# Substitutions in a nanobody against a Bacteroidota ribonuclease P protein

Target, the protein component of ribonuclease P: MAVAMQTFRKNERLCSATEIDRLFREGKTLFRHPLKLIWLPAAWEGPPVVKVIISVPKRNFRHAVSRNRIRRMIRECYRKNKWILSEGLGDQKCTLGLVFSGKEIPQYIKLEPIIIQLFRRLIQEHEKAAG

Starting nanobody (VHH): QVQLVESGGGSVQAGGSLRLSCAASGTTFKIFYMGWFRQAPGKEREGVAALRTISKKTYYADSVKGRFTVSLDNAKNTVYLQMNSLKPEDTALYYCAAGIGPLRNWDDPSDWNYWGQGTQVTVSA

Structure prediction before any mutation:
């Protein structure tokens, strides 16, 4: 894969408090332990296709080091596999939330298949809605 | 870490039909494209048919449109090629292929990551 397709740039981060709130209130949820995926169709000018927020709830991991480790793993899985969403969504933009719902620090090798399968389900749901 | 095993090749007379199967095993959740290529002796490998595993969108070479149909059974991780109205020109070694990355040109072999061993199709006049 081209290096540019595996980057994770600042404009790919969902930072607007209003849009984050809307995502969690109105988004469609997909679940595959230990990840929850929330997504909401959106519109904006130009790249990227997806803006993502990654969340590791404090209630399950009191130490910031542990939360940051999990967040980095999810970010790496996203960075390497986001092309799936770009190809599957076409011109449709979306906001995306990736929420870690497990109680143990995961192994990267077990987390990546889960995020890939969640992305496949997202694309399937998108394709069904588009008809 | 994906393995592809073709079956269903053989000999038929012109006008006949064959159905090729390709079973995928291993890390099949990574497969986003499956398809069929063929290679006759002395010729380059050419794309025959392909599909996207999620949307099921299909692609065909002009030479086989209307005669060949590619389909996928997700439960079995198996792609099929139904070949009808076969012609001697269809004689070739047929390869199953799987893609795990972005696909720019469906008929370009360099865009495909995993390949089967091939199954021979021979169409006699």
């Amino acid at each position: 894969m081209a290096v540019a397709m595996q980057t994770f740039r600042k404009n790919e981060r969902l930072c607007s408090a209003t849009e984050i709130d809307r995502l969690f209130r109105e988004g469609k949820t997909l679940f595959r332990h230990p990840l929850k995926l929330i997504w909401l169709p959106a519109a904006w000018e130009g790249p990227p296709v997806v803006k993502v927020i990654i969340s590791v709830p404090k209630r399950n991991f009191r130490h910031a080091v542990s939360r940051n480790r999990i967040r980095r793993m999810i970010r790496e899985c996203y960075r390497k596999n986001k092309w799936i969403l770009s190809e599957g969504l076409g011109d449709q933009k979306c906001t995306l939330g990736l929420v870690f719902s497990g109680k143990e620090i995961p192994q990267y090798i077990k987390l990546e298949p889960i995020i890939i399968q969640l992305f496949r389900r997202l694309i399937q749901e998108h394709e069904k809605a588009a008809g | 870490q994906v393995q592809l095993v073709e079956s269903g090749g053989g000999s038929v007379q012109a006008g006949g039909s064959l159905r090729l199967s390709c079973a995928a095993s291993g890390t099949t959740f990574k497969i986003f494209y499956m398809g069929w290529f063929r290679q006759a002796p002395g010729k380059e490998r050419e794309g025959v048919a392909a599909l996207r595993t999620i949307s099921k969108k299909t692609y065909y070479a002009d030479s086989v449109k209307g005669r060949f149909t590619v389909s996928l059974d997700n439960a079995k991780n198996t792609v099929y090629l139904q070949m009808n109205s076969l012609k001697p020109e269809d004689t070739a070694l047929y390869y199953c292929a799987a893609g795990i990355g972005p696909l720019r040109n469906w008929d370009d072999p360099s865009d495909w990551n995993y390949w089967g061993q091939g199954t021979q199709v021979t169409v006699s006049a």

The site lay mainly on helices, where target W83, I84, P113, I116 and I123 offered nonpolar surface alongside E87, Q117 and R120. The nanobody reached it chiefly through CDR1 and CDR2, while CDR3 met target W83 and the target's N-terminus. Numbering is sequential along each chain and follows no antibody scheme.

Structures and binding changes alike came from computer predictions of each variant's interface, not from measurements. At each step, a script made substitutions in the current lead, the best design up to that point.

## Step 1: T53->K + P102->Y

Binder T53 in CDR2 hydrogen-bonded to target R120, and P102 in CDR3 rested against target M1, M5 and W83. Put simply, the pair was predicted to make the binder stick far less tightly, and it was dropped. No reliable pose emerged. Lysine may have been repelled by target R120, though the bulky tyrosine could also have contributed.

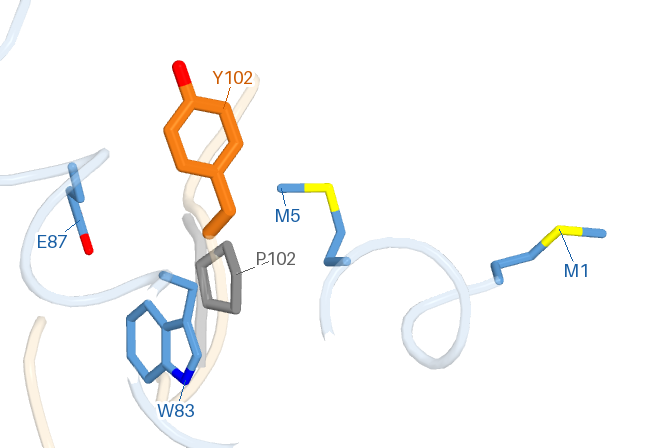
P102->Y near target M1, M5, W83 and E87, with the old side chain gray, the new one orange and target residues blue. In every panel, a dashed line is a polar contact in that particular model; the text counts only contacts that most of the models share.

## Step 2: I31->P + G101->S

Binder I31 in CDR1 made a backbone hydrogen bond to target R120, while G101 in CDR3 grazed target M1 and W83. Against the current lead, this variant lost heavily on predicted affinity and was discarded. Its placement was uncertain. Adding proline and removing glycine both restrict the backbone, so either loop may have been distorted.

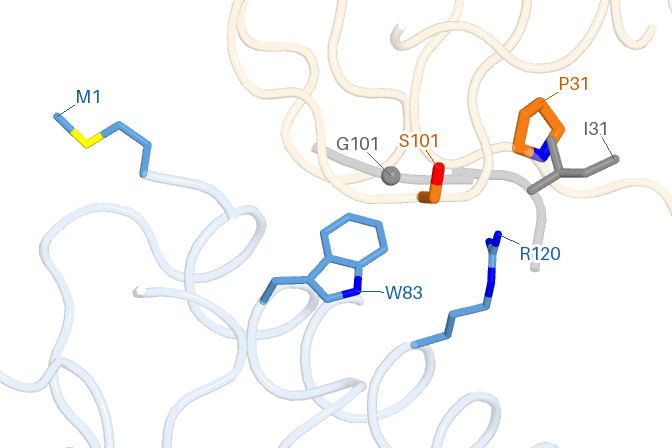
I31->P + G101->S with target M1, W83 and R120.

## Step 3: I31->L + Y33->I

In CDR1, I31 had its backbone bond to target R120, and Y33 hydrogen-bonded to target E87. Next to the current lead, the variant was predicted to bind worse and was not kept. There was no dependable pose to explain why. Isoleucine cannot replace tyrosine's hydrogen bond, but altered side-chain branching might also have unsettled the loop.

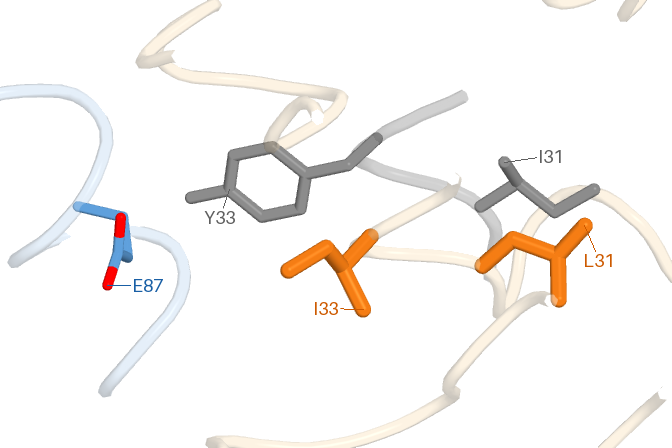
I31->L + Y33->I with target E87.

## Step 4: I31->D + I54->V

Binder I31, bonded through its backbone to target R120, changed together with CDR2's I54, which lay against target R120 and I123. The computed comparison came out far worse, leaving the starting design in the lead. The new contacts could not be trusted. A charge at position 31 may have disturbed CDR1, and valine offered less packing surface.

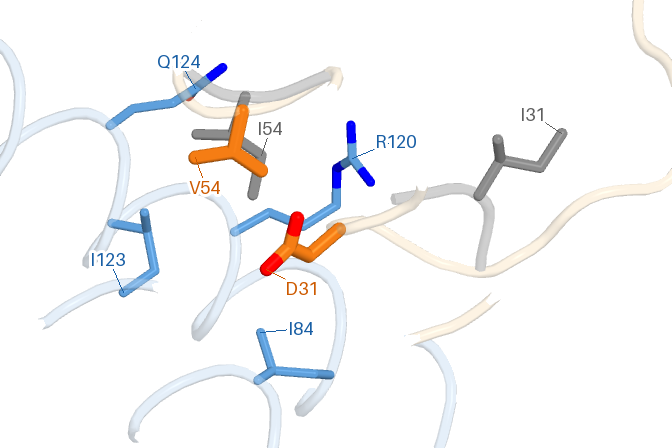
I31->D + I54->V laid onto the earlier design's pose, with target I84, R120, I123 and Q124.

## Step 5: Y33->H + P102->K

Binder Y33 hydrogen-bonded to target E87, and binder P102 touched target M1, M5 and W83. Predicted binding moved sharply upward, and this variant became the current lead.

The pose shifted. Binder H33 had no persistent contact, and K102 packed only against target W83. In CDR2, I54 gained packing with target I84 and E87, while S55 gained a hydrogen bond to that glutamate. The benefit plausibly came from reseating CDR2, though neither substitution can be credited alone.

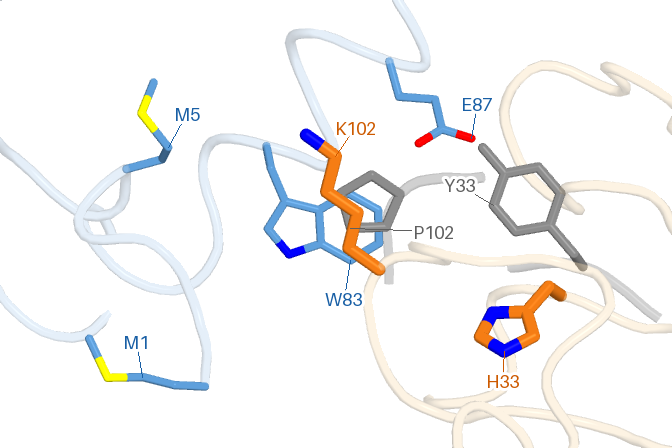
Y33->H + P102->K with target M1, M5, W83 and E87.

## Step 6: F29->Y + N105->R

F29 in CDR1 covered target P113, I116 and Q117 and made a backbone hydrogen bond to target R120. N105 in CDR3 had no lasting contact. So here was the deal: the variant was predicted to bind better, and both substitutions were carried forward.

Binder Y29 kept the same contacts, as suits a similar ring, and R105 found no steady partner. The contacts did not explain the gain.

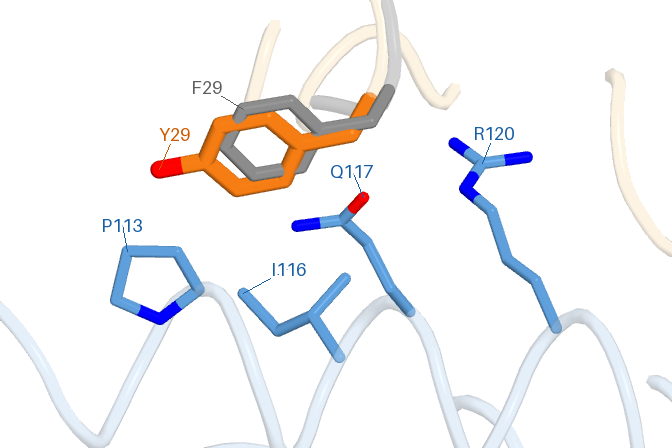
F29->Y with target P113, I116, Q117 and R120.

## Step 7: Y29->Q + G101->E

Binder Y29 lay across target P113, I116 and Q117, while binder G101 only brushed target W83. In plain terms, these substitutions loosened the predicted grip greatly and were rejected. No convincing pose was found. Polar glutamine probably suited the largely nonpolar patch poorly, and glutamate may have been hard to accommodate near the tryptophan.

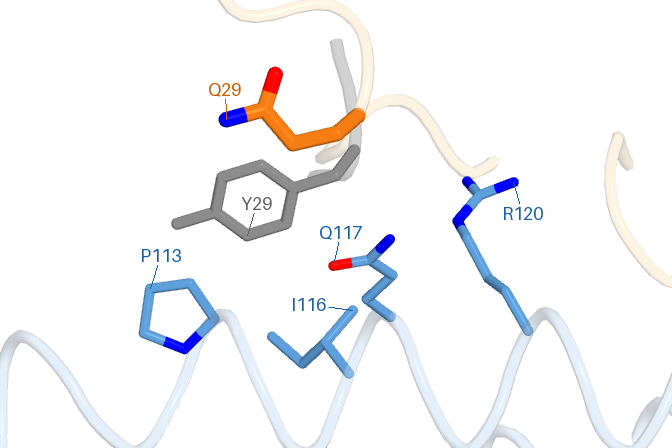
Y29->Q with target P113, I116, Q117 and R120.

## Step 8: F32->L + R52->S

F32 in CDR1 nestled against target W83, I84 and R120, and R52 in CDR2 formed a salt bridge with target E87. On predicted affinity, the variant lost to the current lead by a wide margin and was set aside.

Binder L32 still reached target W83 and I84 but not R120, and binder S52 hardly met target E87. Binder T53 gained a hydrogen bond to target R120, but binder Y29 lost its backbone bond there, and binder I54 left target I123. The aromatic ring may have helped hold the target arginine against CDR1.

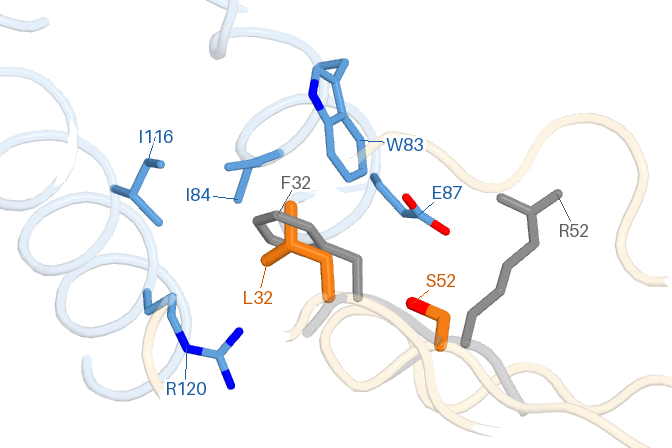
F32->L + R52->S with target W83, I84, E87, I116 and R120.

## Step 9: Y29->L + R52->S

Binder Y29 sat on target P113, I116 and Q117, and binder R52 paired with target E87. Compared with the current lead, this variant was predicted to bind better, and it took over.

Binder L29 retained that packing and the backbone bond to target R120, while binder S52 hydrogen-bonded to target E87. Binder K30 gained a salt bridge to target E112, and both it and binder F32 now packed against target I116. In exchange, binder I54 lost target R120 and I123, and binder S55 lost its hydrogen bond to target E87.

The smaller leucine may have let CDR1 settle closer. Because R52->S appeared here too, the loss in step 8 more likely involved F32->L.

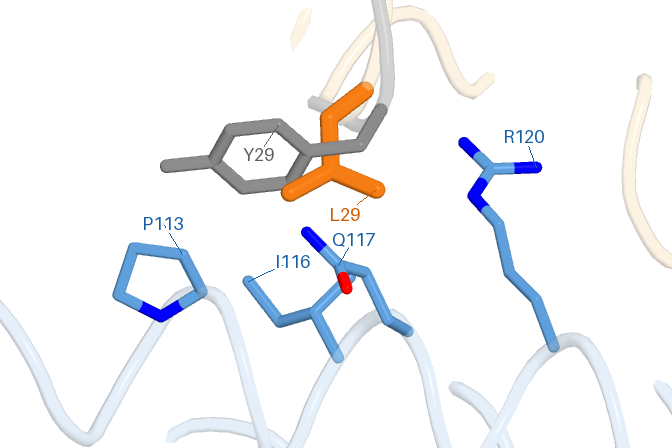
Y29->L with target P113, I116, Q117 and R120.

## Step 10: L29->M + S55->R

Binder L29 contacted target P113, I116 and Q117, and S55 in CDR2 leaned on target E87. The computed verdict against the current lead was far worse, so neither substitution stayed.

Binder M29 lost target Q117. Binder R55 and K102 both formed salt bridges with target E87, while binder S52 lost its hydrogen bond there. Flexible methionine may have fitted less snugly, or arginine may have crowded the glutamate.

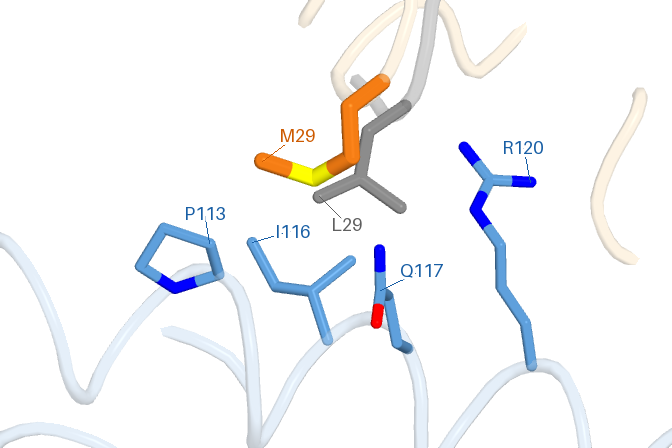
L29->M with target P113, I116, Q117 and R120.

## Step 11: L29->P + R104->H

Binder L29 spanned target P113, I116 and Q117, whereas R104 in CDR3 had no stable partner. The direction of predicted binding was steeply downward, and the current lead stood.

Binder P29 kept the backbone bond to target R120 but packed only against target P113. Binder H104 just grazed target A4. Proline's short ring probably covered too little of the patch.

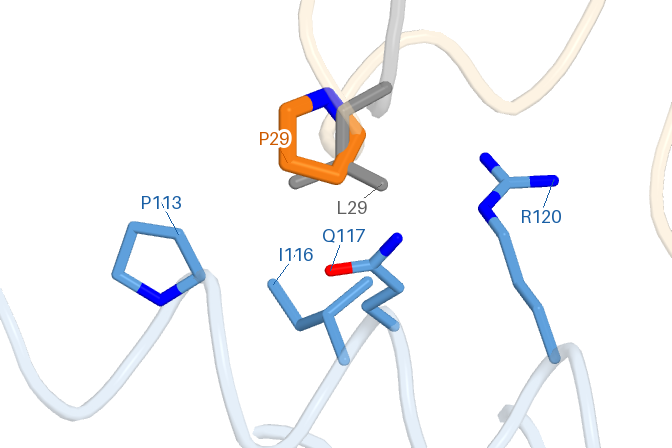
L29->P with target P113, I116, Q117 and R120.

## Step 12: L29->P + K56->S

Binder L29, on that same patch, now changed alongside CDR2's K56, which formed a salt bridge with target E127. The upshot was much weaker predicted binding, and the variant was dropped.

Binder P29 only skimmed target I116 and R120, and binder S56 made no steady contact. New contacts from binder T53 to target R120 and from binder I54 to target W83 apparently did not compensate. Two losses with proline cast suspicion on it, though the missing salt bridge may also have mattered.

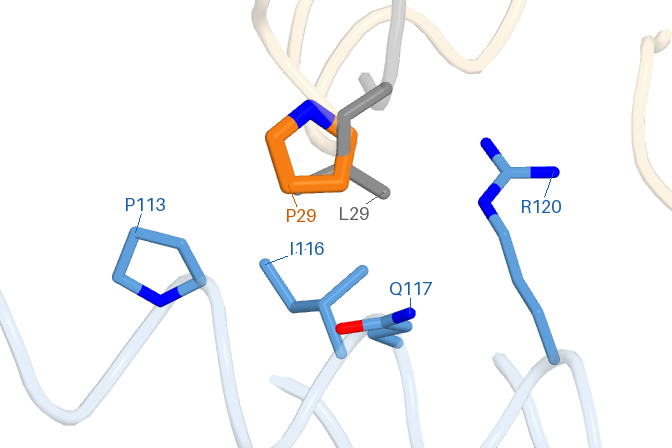
L29->P beside target P113, I116, Q117 and R120.

## Step 13: I54->V + S55->D

In CDR2, I54 packed against target I84 and E87, and S55 also touched that glutamate. Simply put, the binder was expected to stick far less tightly with this pair, which was not kept.

Binder V54 retained both partners and added target W83. Binder D55, however, placed a negative charge beside target E87, which lost its bond to binder S52 and paired with binder K102. Charge repulsion seemed the likeliest cause.

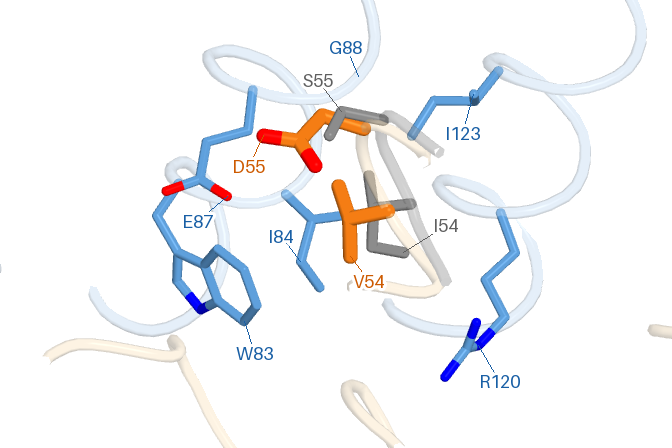
I54->V + S55->D with target W83, I84, E87, G88, R120 and I123.

## Step 14: F32->L + G101->L

Binder F32 touched target W83, I84, I116 and R120, and binder G101 was in faint contact with target W83. Against the current lead, the variant lost badly on computed affinity and was discarded. It could not be placed reliably. The result fitted a need for the ring at position 32, although leucine at 101 could also have crowded the site.

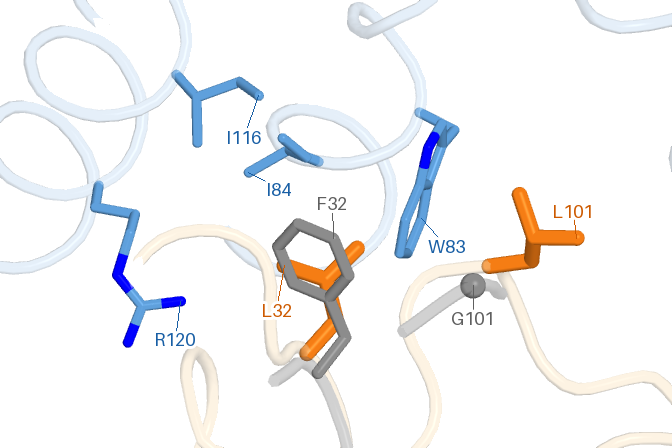
F32->L + G101->L with target W83, I84, I116 and R120.

## Step 15: T28->W + K102->V

T28 in CDR1 scarcely reached target R120, and K102 in CDR3 lay against target W83. Beside the current lead, the variant was modelled as binding far worse and went no further.

Binder W28 and V102 made much the same contacts as their predecessors, while binder S55 lost its packing with target E87. That small difference did not account for so large a drop.

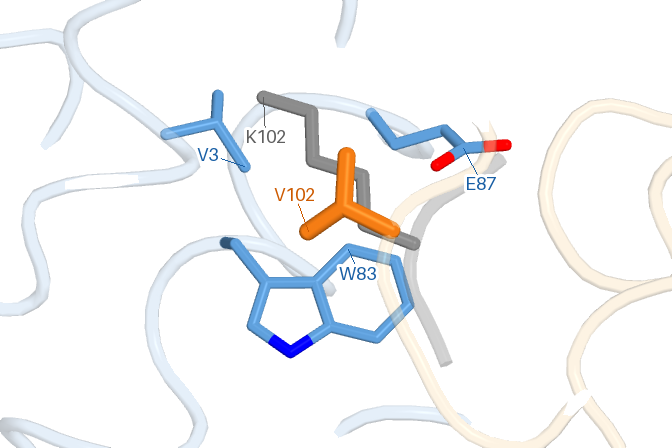
K102->V with target V3, W83 and E87.

## Step 16: T53->N + K102->N

Binder T53 lightly touched target R120, and binder K102 rested on target W83. The predicted comparison read far worse, and the current lead was retained. No trustworthy pose was available. Lysine's length and charge may have suited the area around target W83 and E87 better than asparagine, but T53->N could have shared the blame.

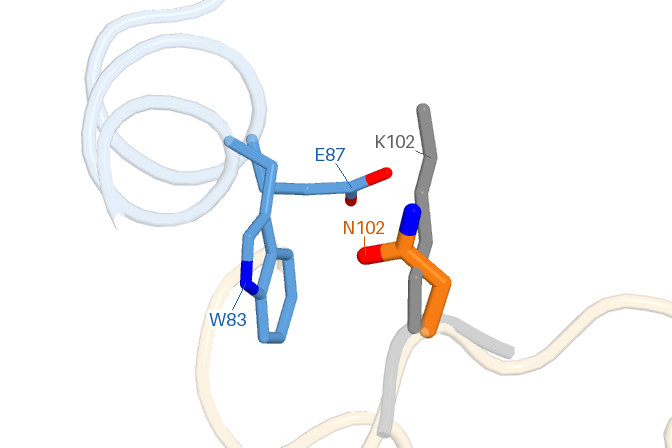
K102->N with target W83 and E87.

## The resulting design

The best design came from step 9 and was predicted to bind far better than the start, with a confidently modelled interface. It carried F29->L + Y33->H + R52->S + P102->K + N105->R.

Final sequence: QVQLVESGGGSVQAGGSLRLSCAASGTTLKIFHMGWFRQAPGKEREGVAALSTISKKTYYADSVKGRFTVSLDNAKNTVYLQMNSLKPEDTALYYCAAGIGKLRRWDDPSDWNYWGQGTQVTVSA

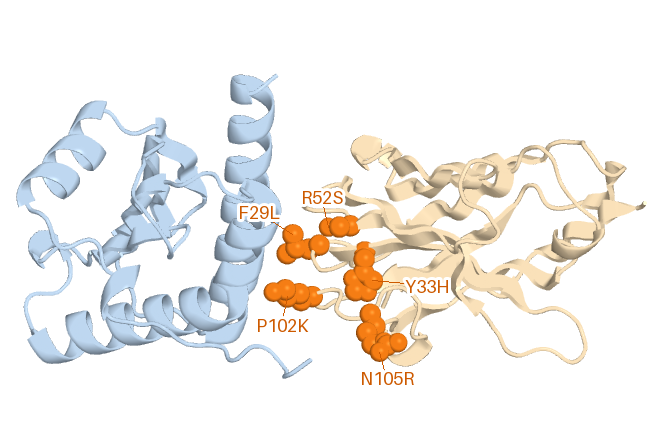
The whole final complex, with the target pale blue, the binder pale orange and side chains that differ from the start as orange spheres.

## What this target wants from a binder

The predictions favored an interface built on CDR1. Binder position 29 did well with leucine or an aromatic ring over target P113, I116 and Q117, and position 32 with phenylalanine against target W83, I84, I116 and R120. Binder positions 29 and 31 held target R120 through backbone hydrogen bonds, while binder K30 and K56 supplied positive charges for target E112 and E127.

Around target E87, the favored design used small serines at binder positions 52 and 55 and a nonpolar isoleucine at 54, with a long lysine at 102 against target W83. Salt bridges to that glutamate were neither required nor sufficient for better predicted binding.

The predictions argued against proline, glutamine or methionine at binder position 29, leucine at 32, either charge at 55, and replacing I31, T53 or G101. Every substitution was tried as part of a pair, so these single-position preferences remain inferences.